User: The target is a glyoxalase/fosfomycin resistance/dioxygenase domain-containing protein from Pseudomonadota, and the binder is a 73-residue minibinder.

Target sequence: MIFERTGVILCTEKYDECVAFYSEVLDLPIIETLNDDHSKLTVLRFGGNTYLMVETGGKAITSGKSLSQNPVWLRFNVKSVEDAAVELLDKGIDVKTKKEVWGTVGDFKDPDGNMCSFREEPSGEPSY

Starting binder: GETPDQRIYREALDMLERIGARAKYVDPDKLRAFREKHADPPDSTDEEDANRNLEALHDAFWAFIREQKKAAQ

Predicted structure:
């Protein structure tokens, strides 16, 4: 199988909040916005040859989803988790930081309650 | 010496203290008091206990930050 592009579709009843979160808080560029009679969607650039599509639907758990409710996390590699956490704390978003042997991470939630995570970009050639 | 779980907790606290010091609305004296209050984690027997200690630390820090924002207004 050869894929021309890949993507993640996030279905959320918190559509406007999630679009603002990914585009304005995380600075993901908006590629396209589409509305029809049944749904809205916004496509954001999600690194390299990948997109994140935020679409109406779904059910939010704003206090946070368990792994049984949503086992998928969104990962954002950054130069400094500390710097990213300061940015998000100023915007009222709690980033739970941890320094692991294999790297520093910072976990937070989107407005729908989905897990997001910063990871400090490894120096040199990453294994993934 | 310091166990791996104690080191992970101390490094998390160190990072939270650095983050708090960069927020203009945070009182340095109150941040030092926060650090002292949370300096010693509860004993942990497994990874799940250690994770709960980290979660509690972060919850406390978030509550502290919210209080500092409110006090600065």
């Amino acid at each position: 199988m050869i894929f021309e592009r890949t993507g993640v579709i996030l279905c959320t009843e918190k559509y406007d909040e999630c679009v603002a979160f990914y585009s304005e808080v995380l600075d993901l560029p908006i590629i396209e916005t589409l509305n029809d009679d049944h749904s809205k969607l916004t496509v954001l650039r999600f690194g390299g040859n990948t997109y994140l599509m935020v679409e109406t639907g779904g059910k939010a758990i704003t206090s946070g989803k368990s792994l049984s409710q949503n086992p998928v996390w969104l990962r954002f590699n950054v130069k400094s988790v500390e710097d990213a956490a300061v940015e998000l704390l100023d915007k009222g978003i709690d980033v739970k930081t941890k320094k692991e042997v294999w790297g520093t991470v910072g976990d937070f939630k989107d407005p729908d309650g989905n897990m997001c995570s910063f990871r400090e970009e490894p120096s040199g050639e990453p294994s993934y | 010496g310091e166990t791996p779980d104690q080191r992970i907790y101390r490094e998390a606290l160190d990072m939270l203290e650095r983050i708090g010091a960069r927020a203009k609305y945070v009182d340095p004296d109150k941040l030092r008091a926060f650090r002292e209050k949370h300096a010693d984690p509860p004993d942990s027997t497994d990874e799940e206990d250690a994770n709960r200690n980290l979660e509690a630390l972060h919850d406390a820090f978030w509550a502290f930050i919210r209080e500092q924002k409110k006090a600065a207004q």

Where do they meet?

Reply: The target offers a helix bearing E82, D83, V86, L89 and D90, a loop around D94, and a strand from K96 to E100. The binder lies against these with helices 1 and 3. Every residue numbered above 80 belongs to the target, and the lower numbers we discuss belong to the binder. All structures here are modeled, so every effect on binding is a prediction rather than a measurement.

User: Each step modifies the running best, initially the starting binder. Does R18M with L54T bring about stronger binding?

Reply: No, predicted binding weakens sharply, and the pair is dropped. R18 forms a salt bridge with the target's E82, and L54 rests against K98. Methionine removes the charge and threonine shortens the greasy side chain. The variant has no reliable placement, and either substitution could be responsible.

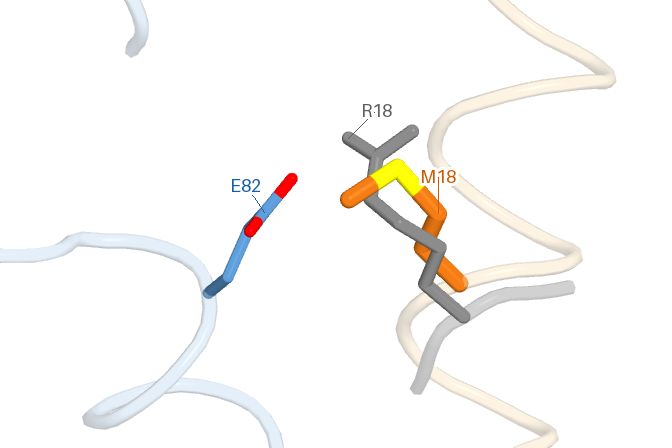
R18M near the target's E82, with the old side chain gray, the new one orange and target residues blue. Each close-up shows one of several predicted models, with close polar atoms joined by dashes; only those that persist from model to model count as bonds in the text.

User: Would swapping the running best for the A12N, H58V variant improve our hit?

Reply: Yes, a predicted improvement, and both carry forward. A12 only grazes T97, whereas N12 lies against K99 and hydrogen-bonds to its backbone. V58 gives up histidine's bond to the T97 backbone and sits against K96 and K98. An amide suits an exposed strand backbone, and valine suits lysine's hydrocarbon stem, so either may contribute.

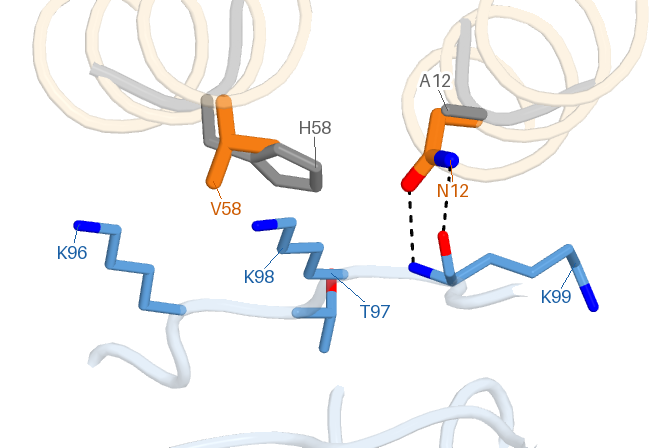
H58V and A12N beside target K96 to K99, with the old binder laid onto the new pose.

User: Evaluate I8S with N12W: better binder, worse binder, or equivalent?

Reply: A much worse binder in the model, so neither stays. I8 touches the target's K99 and E100, and N12 holds the K99 backbone. Serine offers less surface and tryptophan may crowd the strand, but without a trustworthy pose that remains a guess.

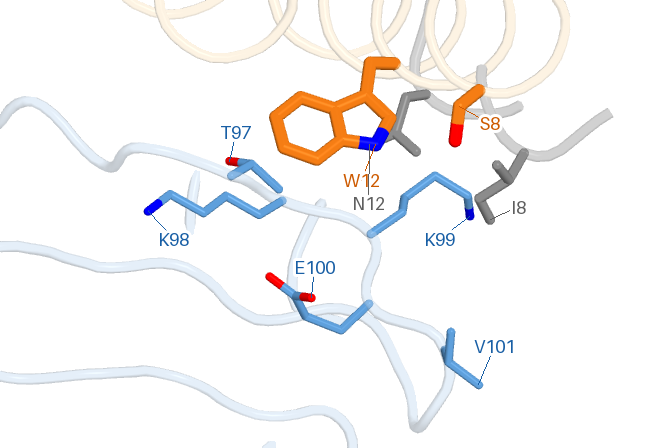
N12W and I8S beside target residues T97 to V101.

User: Is the I19M, D59W variant worse at binding than the running best?

Reply: No, it is predicted to be equivalent, and the running best stands. M19 covers the same target residues as isoleucine: E82, V86 and T97. W59 trades a salt bridge with K96 for packing against it, which suggests that this charge pair is replaceable.

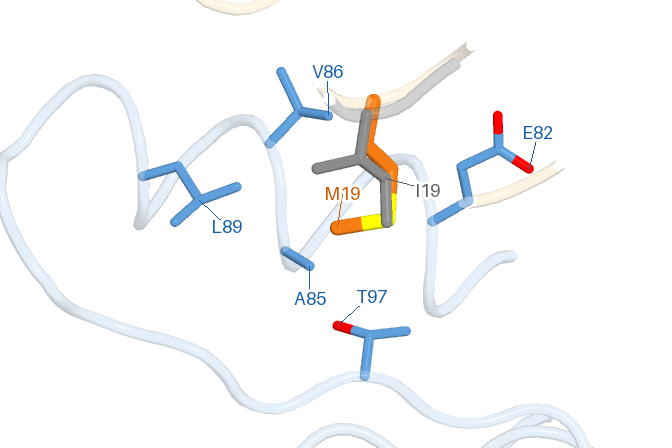
I19M among the target's E82, A85, V86, L89 and T97.

User: Rate R22N with L54A as a modification to binding.

Reply: Neutral, most likely, by the prediction, and not adopted. N22 still touches the target's V86 but loses arginine's salt bridge to D83, while A54 hardly reaches K98. Neither lost contact appears essential.

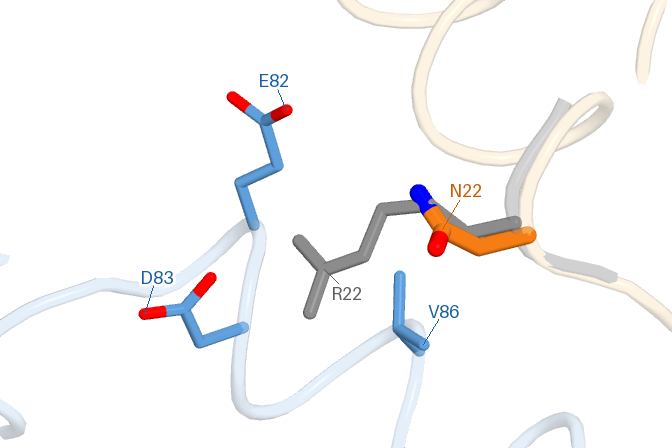
R22N near the target's E82, D83 and V86.

User: Is the effect of Y25K with L54I on affinity positive, negative, or null?

Reply: Positive, as computed, making this the running best. Y25 only brushes the target's L89, and K25 finds no lasting partner. I54 leans on K98 as leucine does. Elsewhere, the binder's N51 hydrogen-bonds to K98, K24 meets D90 and I65 meets L89, so the benefit may come from a small change in seating.

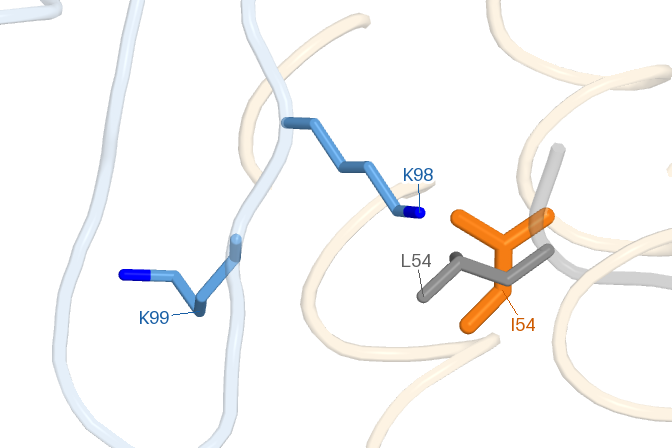
L54I beside the target's K98 and K99.

User: Does R18Q with I19A strengthen binding?

Reply: No, modeled binding weakens greatly, and both are discarded. Glutamine cannot reproduce R18's salt bridge to the target's E82, and alanine lacks the bulk that I19 sets against V86 and T97. No dependable pose emerges. This is another severe loss involving R18, though again with a companion substitution.

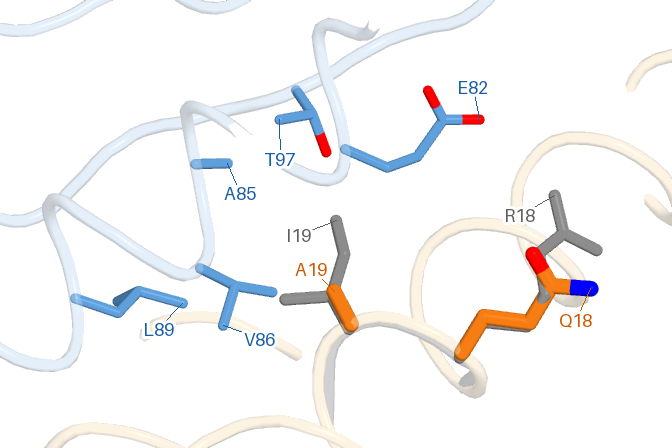
I19A and R18Q near the target's E82, A85, V86, L89 and T97.

User: Would switching to I8R with D59E improve our hit?

Reply: No, the prediction is a lateral change, so we keep the running best. Position 8 moves from the target's K99 to V101. E59 scarcely reaches K96, which aspartate pairs with, and N51 loses its bond to K98. These contacts seem to have some slack.

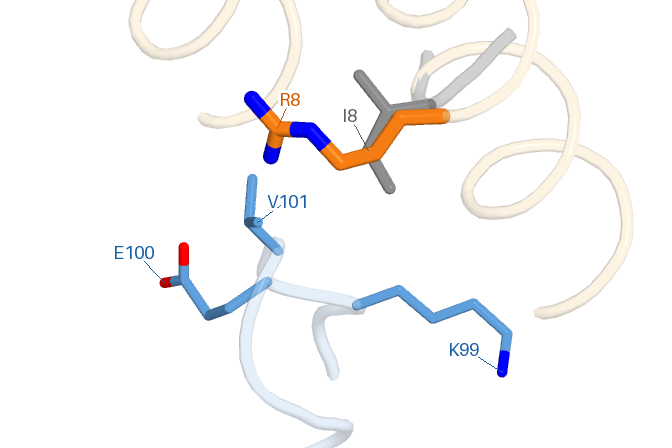
I8R beside the target's K99, E100 and V101.

User: Is A23L with E55D a better binder, a worse one, or equivalent?

Reply: A better binder by prediction, and both are kept. In the loop after helix 1, A23 touches only the target's L89, while leucine spans V86 and L89. D55 retains the salt bridge to K98 without glutamate's packing. Fuller cover of that hydrophobic patch is a plausible reason, though the two substitutions are not separated.

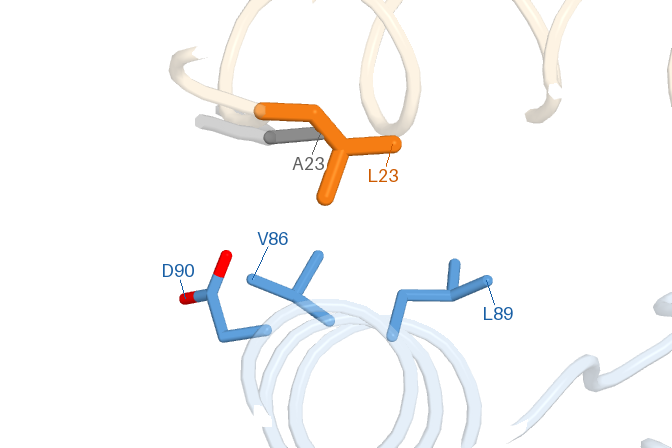
A23L against the target's V86, L89 and D90.

User: Is the N12Y, N51K variant worse at binding?

Reply: Yes, it is predicted to be far worse and is set aside. Y12 still bonds to the target's K99 backbone and adds contact with K98. K51 loses asparagine's hydrogen bond to K98, and I54 and D55 also let go of that lysine. The ring may displace helix 3, or the new positive charge may repel K98.

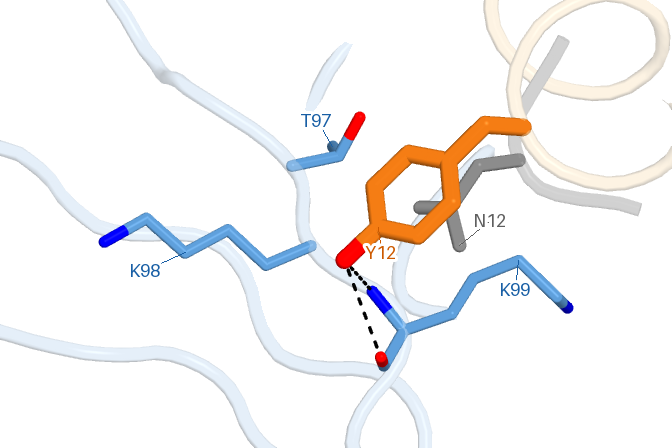
N12Y beside the target's T97, K98 and K99.

User: How do you rate W62I?

Reply: Beneficial, most likely, in the model, and it joins the running best. Tryptophan spreads across the target's L89, V95, K96 and T97, while isoleucine touches just D94. The binder's K24 also gains packing and a backbone hydrogen bond with D90. Perhaps the smaller side chain lets the binder settle more comfortably, despite covering less itself.

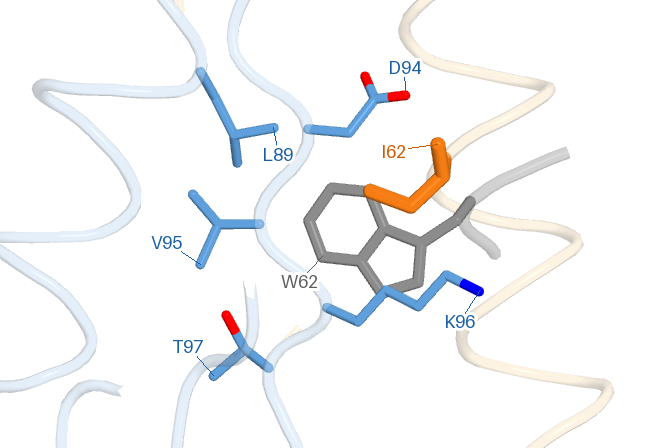
W62I near the target's L89 and D94 to T97.

User: What is the effect of L23I with D55M on affinity?

Reply: Strongly negative, as predicted, so L23 and D55 remain. I23 keeps the target's L89 but loses V86. M55 abandons the salt bridge to K98 and lies against K96 instead. Either the reduced hydrophobic cover or the missing charge could account for it.

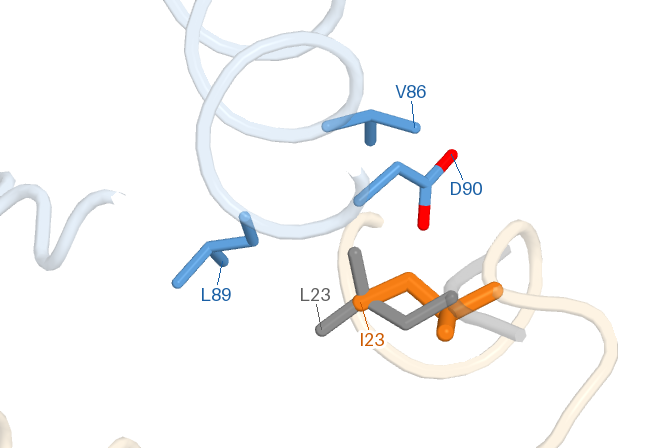
L23I near the target's V86, L89 and D90.

User: Does E11L with M15F give stronger binding?

Reply: No; predicted binding matches the running best, which stays. L11 largely withdraws from the target's K99, where glutamate rests. F15 keeps methionine's contacts with E82, T97, K99 and T104 but loses K98. That hollow apparently accepts either large hydrophobic side chain.

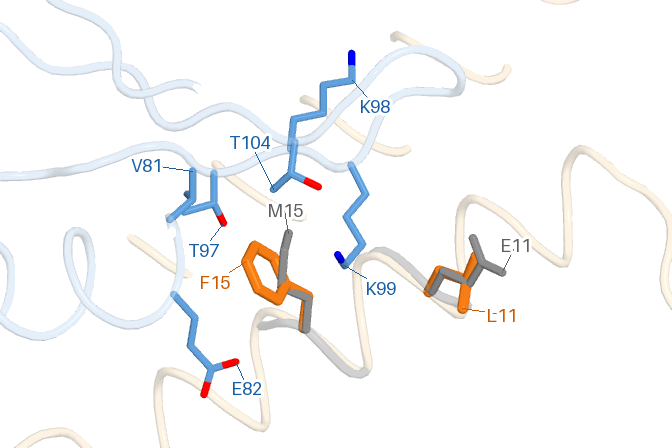
M15F and E11L among the target's V81, E82, T97, K98, K99 and T104.

User: Would I8E with D59E be an improvement?

Reply: No, it is a lateral change in the model and is not retained. E8 leaves the target's K99 and sits near the like charge of E100. E59 preserves the K96 salt bridge this time and adds packing. Any repulsion at position 8 seems small or offset.

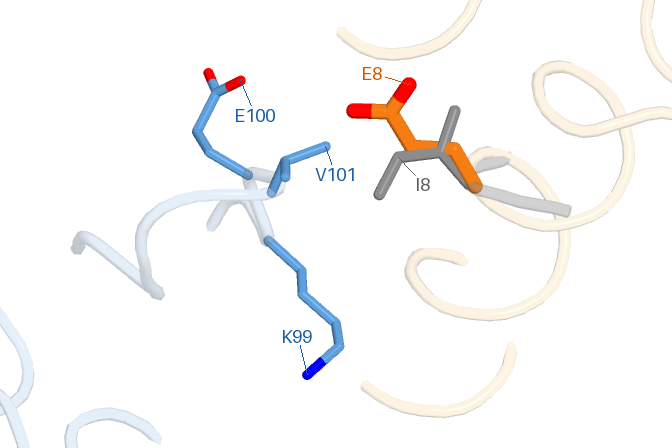
I8E beside the target's K99, E100 and V101.

User: Evaluate I8M on its own.

Reply: Equivalent, by prediction, so isoleucine stays. Methionine extends the contact from the target's K99 to E100 and V101, yet the extra reach brings no evident gain.

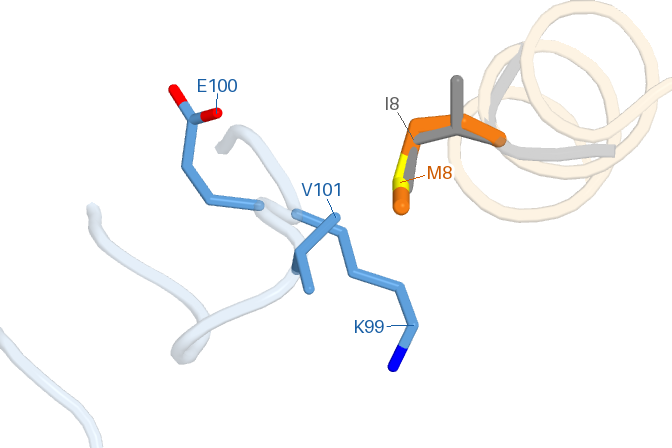
I8M alongside the target's K99, E100 and V101.

User: Is the E11R variant worse at binding?

Reply: No, it is computed to be equivalent, and E11 remains. Glutamate lies against the target's K99, while arginine only skims it. Tolerating a charge reversal suggests that this position contributes little electrostatically.

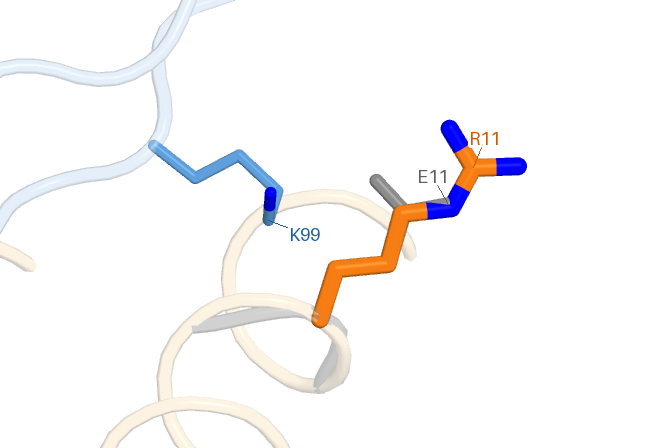
E11R next to the target's K99.

User: Rate L16Q as a modification.

Reply: Very harmful, most likely, according to the model, and it is rejected. L16 hardly touches the target's T97, whereas glutamine hydrogen-bonds to both its side chain and backbone, and I8 loses K99. The contacts do not explain so large a drop. Leucine may support the binder's own helix packing.

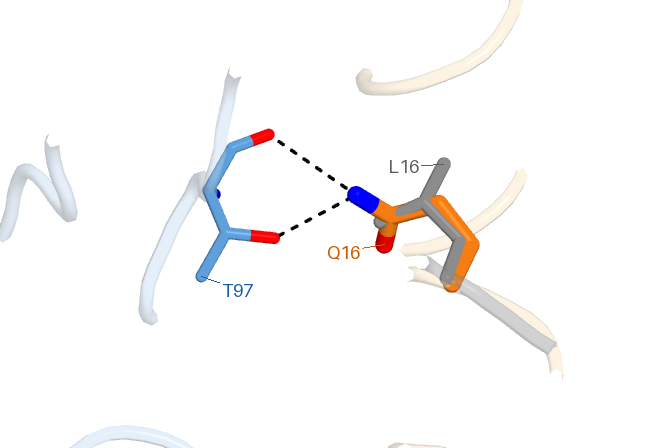
L16Q next to the target's T97.

User: Is the effect of L16K with I62N positive, negative, or null?

Reply: Null, as predicted, so neither is adopted. K16 makes the same kinds of bonds to the target's T97 as glutamine. N62 keeps isoleucine's contact with D94, adds K96, and hydrogen-bonds to D94 and the V95 backbone. So losing L16 is not always costly. Lysine's longer stem may stand in for leucine, or N62 may compensate.

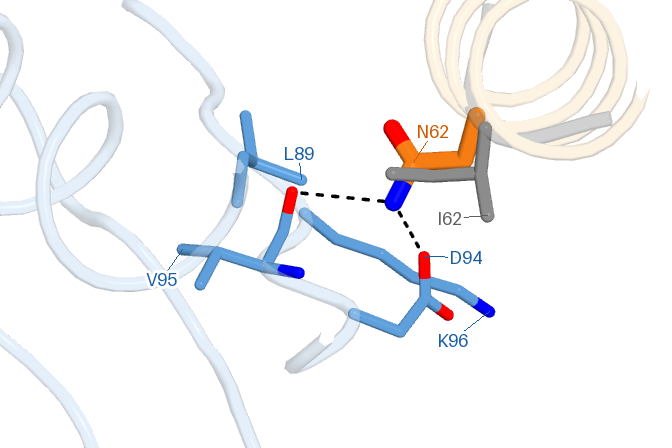
I62N near the target's L89, D94, V95 and K96.

User: Does R22K with K69Q bring stronger binding?

Reply: No; modeled binding is about the same, and the running best is unchanged. K22 preserves arginine's salt bridge to the target's D83 and its contact with V86. K69 only grazes L89 and G92, while Q69 bonds to the L89 backbone without apparent benefit.

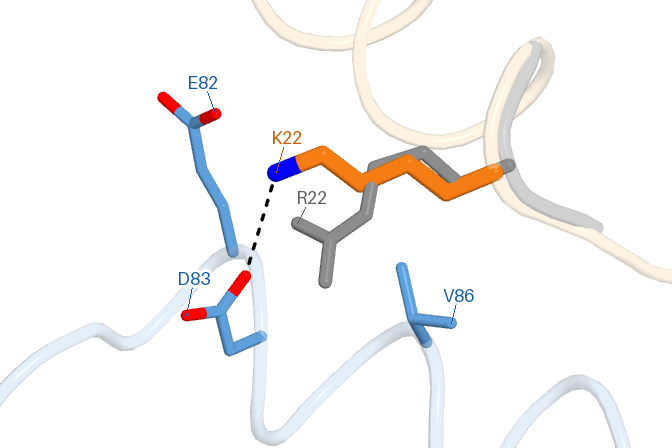
R22K near the target's E82, D83 and V86.

User: Which design comes out best overall?

Reply: The one reached with W62I, which also carries A12N, H58V, Y25K, L54I, A23L and E55D. It is predicted to bind far better than the starting binder, with a confidently modeled interface.

Final sequence: GETPDQRIYRENLDMLERIGARLKKVDPDKLRAFREKHADPPDSTDEEDANRNIDALVDAFIAFIREQKKAAQ

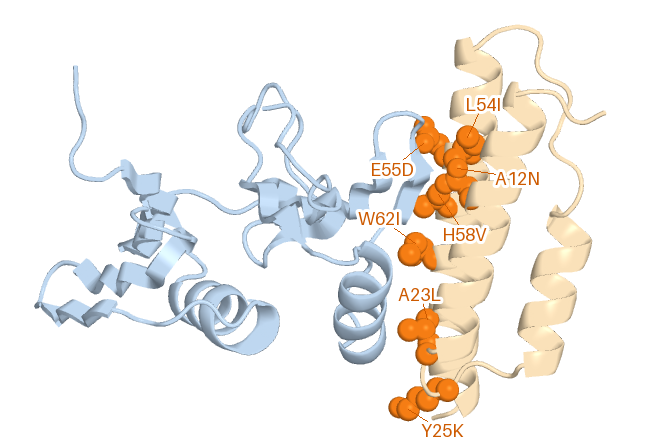
The whole final complex, with the target pale blue, the binder pale orange and side chains that differ from the start as orange spheres.

User: What does this target want from a binder?

Reply: The predictions favor hydrophobic cover along the target's helix and strand, bordered by polar partners. That means methionine or phenylalanine at binder position 15 near T97 and T104, isoleucine or methionine at 19 against V86, and leucine at 23 across V86 and L89. R18 pairs with E82, N12 bonds to the K99 backbone, and N51 and D55 hold K98, with I54 beside them and V58 on K96. At 62, isoleucine is favored over tryptophan. Positions 8, 11, 22, 59 and 69 look more forgiving.

The clearest thing to avoid is glutamine at 16. The predictions also argue against removing R18, large aromatics at 12, alanine at 19, isoleucine at 23, lysine at 51 and losing the acid at 55, although each of those appears only alongside another substitution. Extra contacts alone do not reliably improve predicted binding here.